The target is a putative dehydrogenase from the Terrabacteria group.

Target sequence: MIKIGIIGCDKIAQVRHIPEYNANSKCKIIGVYDINQENANYISKKYNVKAFKTVDELLGSGVDAVSVCTSNSTHANMSIQALDSGKHVLCEKPMAITYDECLSMCKASQNANKLLMIGHNQRFSPTHIKAREYIASNKIGKVLSFHTTFGHPGPEAWTSNPNSWFFDKTKAHFGAMADLGVHKTDLIRFLLCDDICEVYSQFGILDKTYSDGSPISVDDNAFCCYKTKKGAMGLMHVSWTFYGNSEDNSTQIYGSKGILRLYDDPDYSFIFEPRDGEVQKYNLDQIADNKTQTDNSVDSTGIIDHFISSILKESKCIITGEEALKSMKVIFAAEESSKTNKKVIIN

Starting binder sequence: MSIRPATPADRAANRADLLRFLEIMGGPQDELISPEEVSEARRAIRRAGETNPRLARAMAEALRLYLEYGGRPAPEQLERLRAHLRRLDES

This is the structural model for those sequences.
């Protein structure tokens, strides 16, 4: 029975981490911490767990592992404290807001010999898992090129808050690239079982403004041209200016034996168009697992189960701090490419 | 997984689920969606996915954005989701 602590008791902990830990029979939540003690007390009463007054008390309570669900700027500090205390860590995305913080987290994990896992949930989508299986089993042949997109009207449009913290460079560092681009970059690496070795990119501020009408200080669009180590070439467009009826979070992968189309059809999440043979279409995100207490909705992550299975050494973790760092390297290389107007080689 | 054809009962259930989903998402800005309401929302998404994956994806998208950006959707975002009621009425 793995003993779990929760650091940060706000929305993501309450609707994702806590329910998923409670649904897993191989672990038990021992207690929680939040800088706002009332949040911790609420969770303590609701789930019959301890509310600790400090992070140190939680880390000293006999927990084996923690989830870090605090604000983005504290991910590195909280994760490193827990790792240094000999605990496994599941850290919510984004991993950190600077490259140096990401390196420090990885170093702490290595020094403690404890798992650091990052909450990149798109790797666990049934659609993406099937697409990776198709690619790995050579159903589309050699991967030649790809196009991946993630766009919607922007974080301020979602909440009607024109001064969204996502626009604050000191808190976010990047705009759409951090918000959306890290997900799609990581996803491409996952799907193709490959690494990005070259980037040419342009970040832009094309339409978003602060309430006073001045342009925001971070990108609202980013365009990247990628080359992979195995020789594929592709495009990524991420945007806060897709003012349509629904988001575009699609991916197309073009192989020598066919095409995979992911989330680019209104009805089917997965379309395989073989060069020879019949088109296959699936809606994989709607697997009805029936009457259980476990929530297996289309946005269920599977991350908690993978974290527990990785600690127990029943699975090899597929999204360690080191693996997530590889995606972050591409993001920072893309920023360099945009600033210098030159392609950047990633080693 | 193949999409099962919708019956009139399926469309009525999807309509009811979407209306409840809109009520959940359209609640007070200063209140979190309760874990019970999140469970209701996820069940609605799952049921819709059996015959109407377009609707299920739209609802799942809204729930993800709630989780990612915090706070409840603006009226304009709710209206984008509400457009699916018109599509259900047209079938």
């Amino acid at each position: 029975m793995i003993k779990i602590g929760i650091i940060g008791c706000d929305k993501i902990a309450q609707v994702r981490h806590i329910p998923e830990y409670n649904a897993n029979s191989k672990c038990k939540i021992i207690g929680v911490y939040d800088i706002n003690q009332e949040n911790a007390n609420y969770i303590s009463k609701k789930y019959n767990v301890k509310a600790f007054k400090t992070v140190d008390e939680l880390l000293g309570s006999g927990v084996d592992a923690v989830s870090v669900c605090t604000s983005n700027s504290t991910h590195a500090n909280m994760s490193i404290q827990a790792l240094d205390s000999g605990k496994h860590v599941l850290c919510e995305k984004p991993m950190a807001i600077t490259y140096d913080e990401c390196l420090s987290m990885c170093k702490a994990s290595q020094n403690a010999n404890k798992l650091l896992m990052i909450g990149h949930n798109q790797r666990f989508s049934p659609t993406h898992i099937k697409a990776r299986e198709y690619i790995a089993s050579n159903k589309i042949g050699k991967v030649l090129s790809f196009h991946t997109t993630f766009g919607h009207p922007g974080p301020e449009a979602w909440t009607s808050n024109p001064n969204s913290w996502f626009f604050d460079k000191t808190k976010a560092h990047f705009g759409a690239m951090a918000d959306l681009g890290v997900h799609k970059t990581d996803l491409i690496r996952f799907l193709l079982c490959d690494d990005i070795c070259e980037v040419y990119s342009q970040f832009g501020i094309l339409d978003k403004t602060y309430s006073d009408g001045s342009p925001i200080s971070v990108d609202d669009n980013a365009f990247c041209c990628y080359k992979t180590k195995k020789g594929a070439m592709g495009l990524m467009h991420v945007s806060w200016t897709f003012y349509g009826n629904s988001e575009d979070n699609s991916t197309q992968i073009y192989g020598s034996k066919g095409i995979l189309r992911l989330y680019d059809d209104p009805d089917y999440s997965f379309i395989f168009e073989p060069r020879d043979g019949e088109v296959q279409k699936y809606n994989l995100d709607q697997i009805a697992d029936n009457k259980t207490q476990t929530d297996n909705s289309v946005d269920s992550t599977g991350i908690i189960d993978h974290f527990i299975s990785s600690i127990l050494k029943e699975s090899k973790c597929i999204i360690t701090g080191e693996e997530a760092l590889k995606s972050m390297k591409v993001i920072f290389a893309a920023e360099e490419s945009s600033k210098t107007n030159k392609k950047v080689i990633i080693n | 997984m193949s999409i099962r054809p919708a019956t009139p009962a399926d469309r009525a259930a999807n309509r009811a689920d979407l209306l409840r989903f809109l009520e959940i998402m359209g609640g007070p800005q200063d209140e979190l969606i309760s874990p019970e309401e999140v469970s209701e929302a996820r069940r609605a998404i799952r049921r819709a996915g059996e015959t109407n994956p377009r609707l299920a994806r739209a609802m799942a998208e809204a729930l993800r954005l709630y989780l990612e950006y915090g706070g409840r959707p603006a009226p304009e975002q709710l209206e984008r989701l509400r457009a699916h009621l018109r599509r259900l009425d047209e079938s």

All structures here are computer models, and the binding outcomes are predicted from them rather than measured.

## Candidate 1

Q: The starting binder is the first incumbent. Its E36 (helix 2) forms a salt bridge with target K46, and its L65 (helix 3) rests against target W158. Is E36M+L65K predicted to harm or help the complex?

A: Neither; it is roughly neutral, so the incumbent stays. M36 loses the bridge, while K65 touches target H152 as well as W158. Either both mutations matter little or they offset each other.

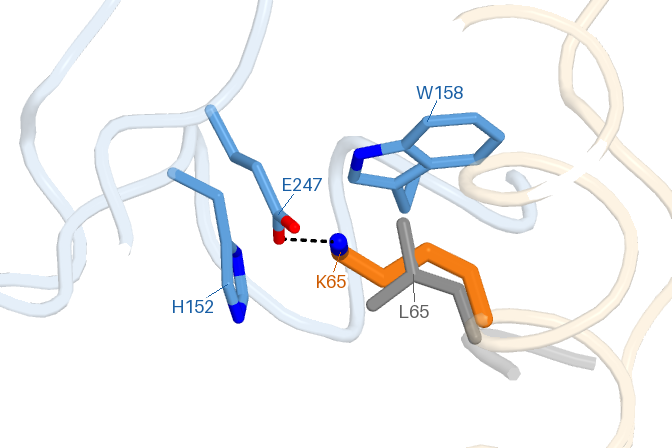
L65K beside target H152, W158 and E247, with the old side chain gray, the new one orange and target residues blue. The close-ups each come from a single predicted structure, whose polar contacts are dashed; the discussion ignores those that don't recur across predictions.

## Candidate 2

Q: In binder helix 3, P53 touches target D267 and N283, while E61 hydrogen-bonds to target E247's backbone despite their like charges. Is P53R+E61W deleterious to predicted binding?

A: Yes, and it is dropped. R53 hydrogen-bonds to N283, and W61 spreads across target P153 and N245 through E247, but binder M1 and I3 lose their contacts. The bulkier pair may displace the binder's N-terminus.

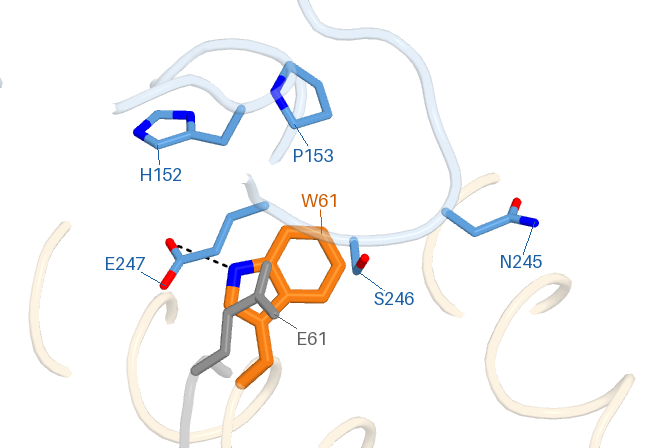
E61W near target H152, P153, N245, S246 and E247.

## Candidate 3

Q: The binder's N-terminal I3 lies against target D267 and Y268, and its R57 (helix 3) hydrogen-bonds to target D265's backbone. Does I3A+R57E leave predicted binding intact?

A: No, it impairs binding severely and is discarded. No reliable pose emerges. Trimmed packing at position 3 or a new negative charge near the target's acidic loop could be responsible.

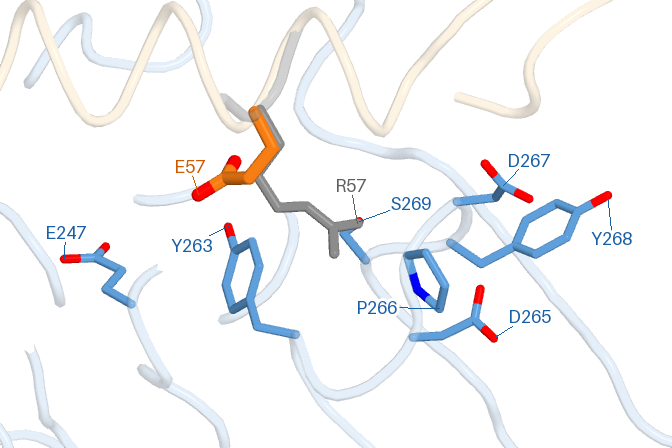
R57E overlaid on the incumbent's pose, near target E247, Y263 and D265 through S269.

## Candidate 4

Q: Binder L67 (helix 3) contacts target V15. Imagine a version differing only by L67F. How would its predicted affinity compare?

A: It is comparable, and the incumbent remains. F67 still touches V15, so the ring apparently does the same hydrophobic job as leucine.

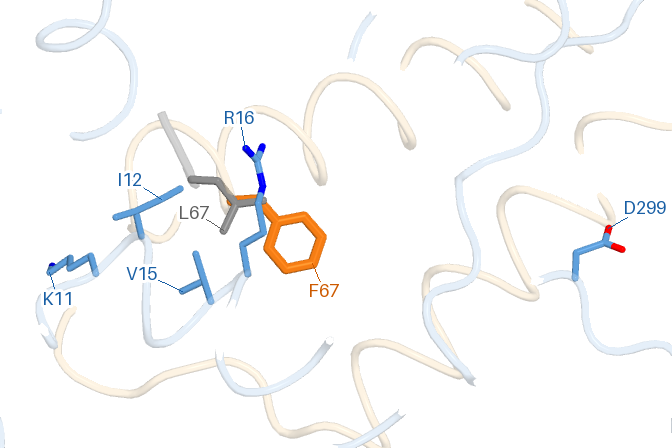
L67F near target K11, V15 and R16.

## Candidate 5

Q: Binder A62 (helix 3) grazes target W158, and the binder's loop residue P73 sits against that tryptophan. Is A62L+P73M expected to harm or help the complex?

A: It harms it and is not kept. The binder's placement becomes uncertain. Leucine may crowd W158, or the loop may need proline's rigidity; this pair cannot distinguish the two.

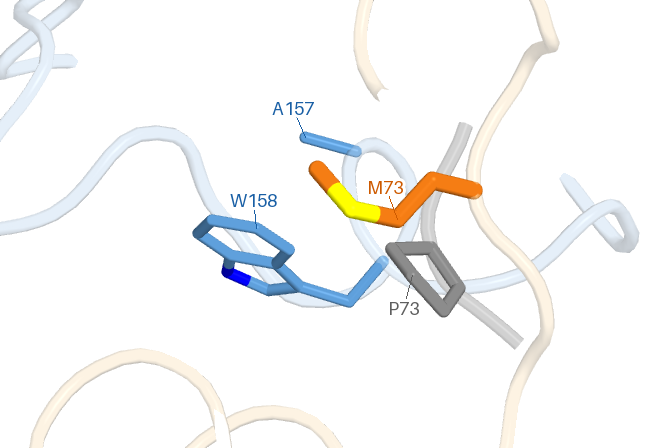
P73M near target A157 and W158.

## Candidate 6

Q: L32, in the loop before binder helix 2, touches target K11. Is L32P deleterious to predicted binding?

A: No, it is advantageous, and this becomes the incumbent. P32 has no lasting target contact, so contacts do not explain the gain. Proline may stiffen the loop in a useful shape.

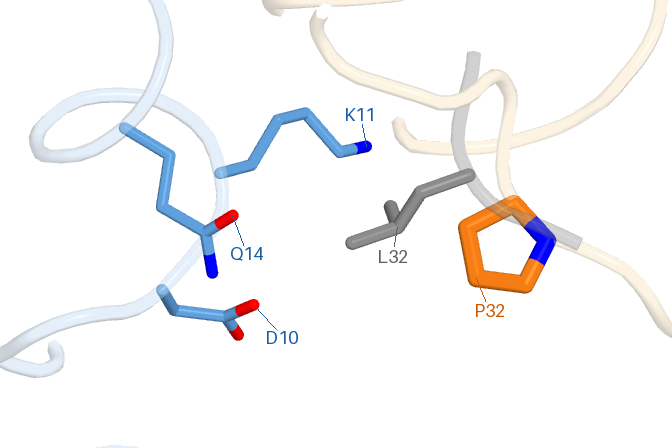
L32P near target D10, K11 and Q14.

## Candidate 7

Q: Binder G49 (helix 2) hydrogen-bonds through its backbone to target N283. Does G49A leave predicted binding intact?

A: Yes, essentially untouched, so glycine stays. A49 keeps the bond and touches target Q286, while binder R42 trades proximity to target R16 for a salt bridge with target D299. Favorable-looking contacts need not improve the prediction.

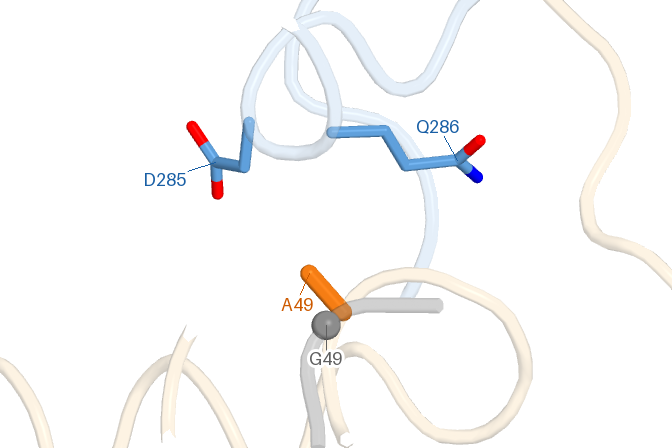
G49A near target D285 and Q286.

## Candidate 8

Q: The binder's loop proline, P73, leans on target W158. Imagine changing the incumbent only by P73K. How would predicted affinity compare?

A: It is much lower, and the mutation is rejected. No dependable pose is found. Together with candidate 5, this suggests that long, flexible side chains replace neither proline's compact fit nor its hold on the loop.

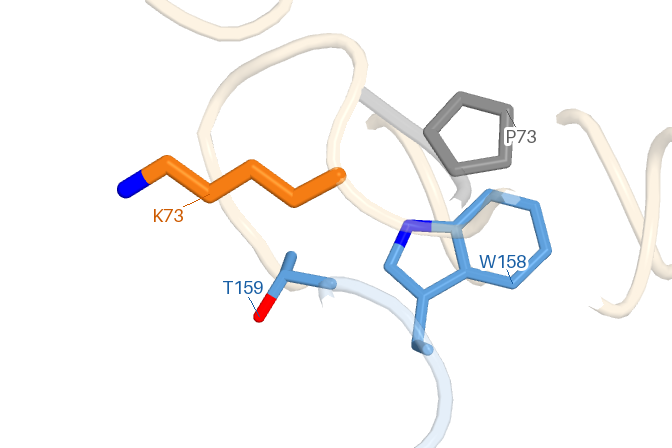
P73K overlaid on the incumbent's pose, near target W158 and T159.

## Candidate 9

Q: The binder's loop residue A74 makes a backbone-to-backbone hydrogen bond with target W158 and touches target T159. Is A74F predicted to harm or help the complex?

A: It is very harmful and is discarded. The model cannot place the binder with confidence. Where two backbones approach this closely, a phenyl ring probably has no room.

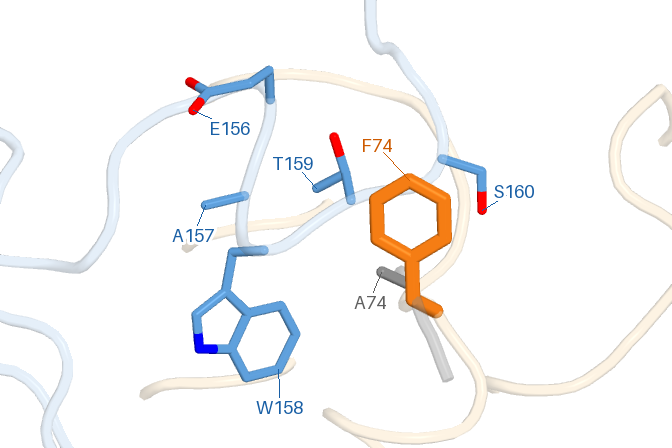
A74F beside target E156 through S160.

## Candidate 10

Q: In binder helix 3, E61 hydrogen-bonds to the backbone of the similarly charged target E247, and E68 forms a salt bridge with target K93. Is E61R+E68D deleterious to predicted binding?

A: Yes, and the incumbent stands. R61 forms a salt bridge with E247 but loses the backbone bond, D68 only brushes target K93 and F166, and binder R80 stops packing against target N245. Aspartate seems too short to bridge to K93, though either mutation could cause the decline.

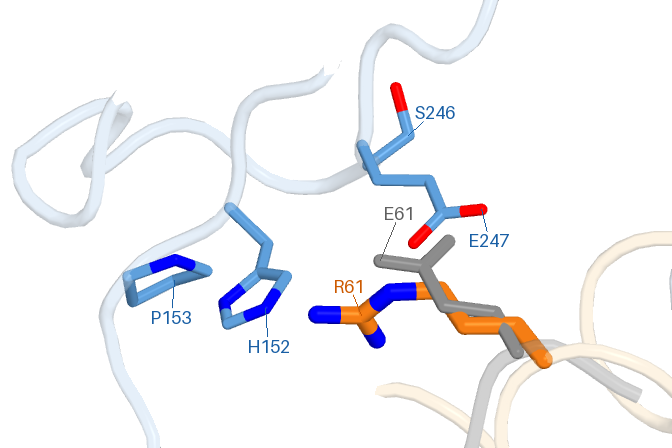
E61R near target H152, P153, S246 and E247.

## Candidate 11

Q: Binder A41 (helix 2) has no persistent target contact, while binder L65 touches target W158. Does A41M+L65F leave predicted binding intact?

A: Yes, and it improves it, so both mutations carry forward. F65 contacts target H152 and W158, binder Y69 loses touch with W158, and M41 stays off the target. Lysine reached the same pair without a net gain in candidate 1, so aromatic packing may matter, although M41 could contribute indirectly.

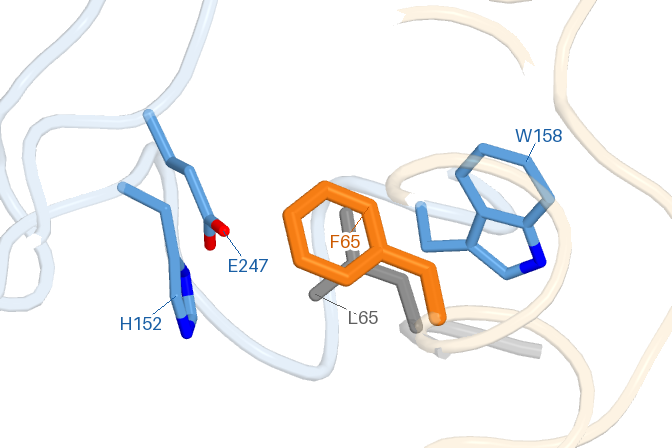
L65F near target H152, W158 and E247.

## Candidate 12

Q: Binder L67 now touches target K11 and V15, and binder A74 bonds to target W158's backbone and touches T159. Imagine the incumbent with L67F+A74S. How would predicted affinity compare?

A: It is lower, and the pair is dropped. F67 retains only V15, and S74 only the backbone bond. Binder M25, E61 and Q77 lose contacts with target W158, S246 and A157, respectively, suggesting a shifted fit. L67F was neutral on an earlier incumbent, but that does not establish S74 as the cause.

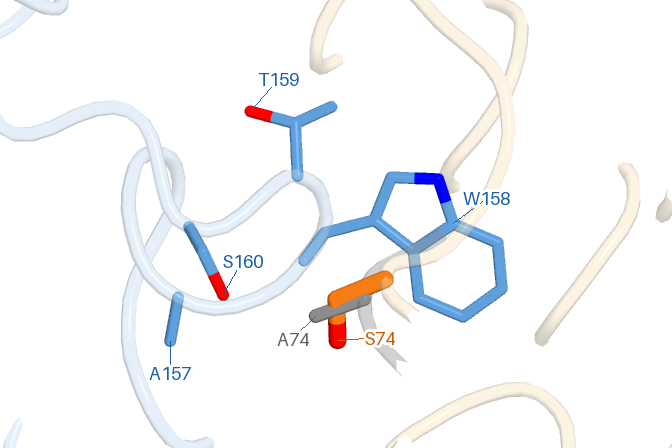
A74S beside target A157 through S160.

## Candidate 13

Q: Binder R57 hydrogen-bonds to target D265's backbone and touches target S269. Is R57F expected to harm or help the complex?

A: It is strongly harmful, so arginine stays. F57 gives up both contacts and settles against target S246 and E247. Like glutamate in candidate 3, it lacks the positive charge and side-chain hydrogen-bond donors that this acidic region appears to favor.

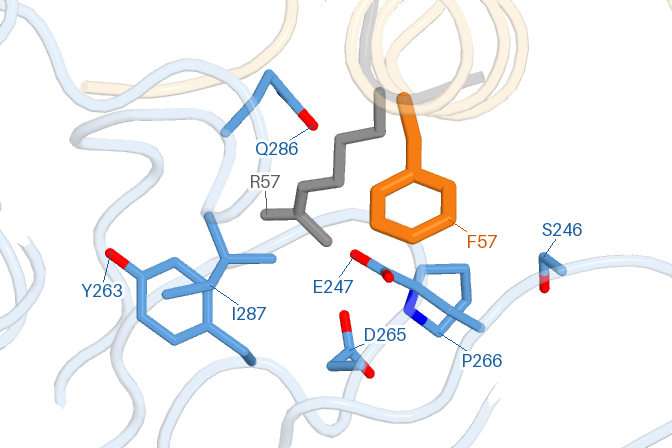
R57F near target S246, E247, Y263 and D265.

## Candidate 14

Q: Binder A13 (helix 1) makes no regular target contact, while binder A74 meets target T159 and bonds to W158's backbone. Is A13R+A74S deleterious to predicted binding?

A: No, it is advantageous and becomes the incumbent. R13 stays off the target, and S74 keeps the backbone bond but loses T159. Binder R43, R80 and L81 gain interactions with target D295, N245 and W158, respectively, while binder G71 and Q77 lose hydrogen bonds. The interface seems to resettle. Since A74S also appears in the weaker candidate 12, its effect may depend on context, and neither mutation earns sole credit.

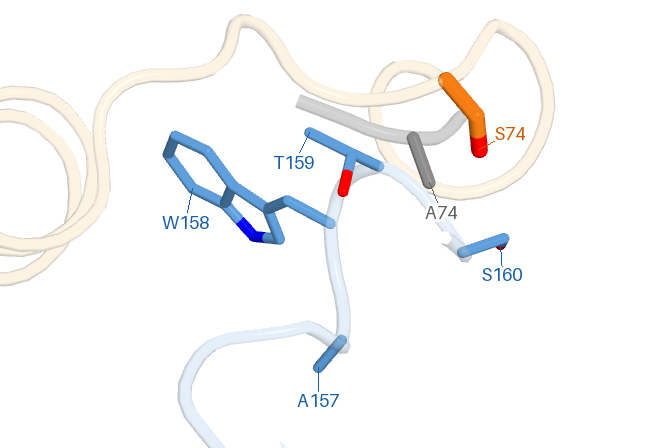
A74S near target A157, W158, T159 and S160.

## What the predictions favor

The best design carries A13R+L32P+A41M+L65F+A74S. It is predicted to bind far better than the starting binder, with a confidently modeled interface.

Final binder sequence: MSIRPATPADRARNRADLLRFLEIMGGPQDEPISPEEVSEMRRAIRRAGETNPRLARAMAEALRFYLEYGGRPSPEQLERLRAHLRRLDES

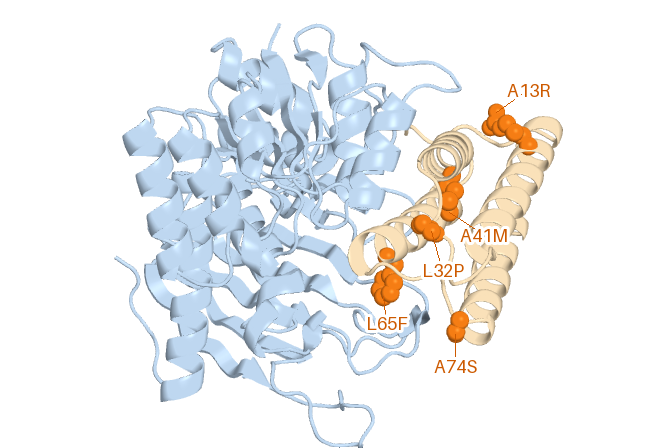
The final complex, with the target pale blue, the binder pale orange and the mutated side chains as orange spheres.

The predictions favor close packing around target W158, supplied by binder M25, A62, F65, P73, Q77 and L81. Proline suits position 73, a small alanine or serine preserves the backbone bond at 74, and an aromatic ring appears to suit 65. Nearby, binder Y69 hydrogen-bonds to target H152 and D179, though it is never varied.

The target's acidic residues are met by binder arginines: R57 at the D265 backbone, and the untested R54 and R64 at D267 and E247. Binder E68 has the length to reach target K93. Proline is favored at binder position 32 despite making no steady contact.

Avoid lysine at binder position 73, bulk at 74 and loss of arginine at 57. Be cautious about replacing binder E61 just because it sits near a like charge, since both paired mutations that do so lower predicted binding.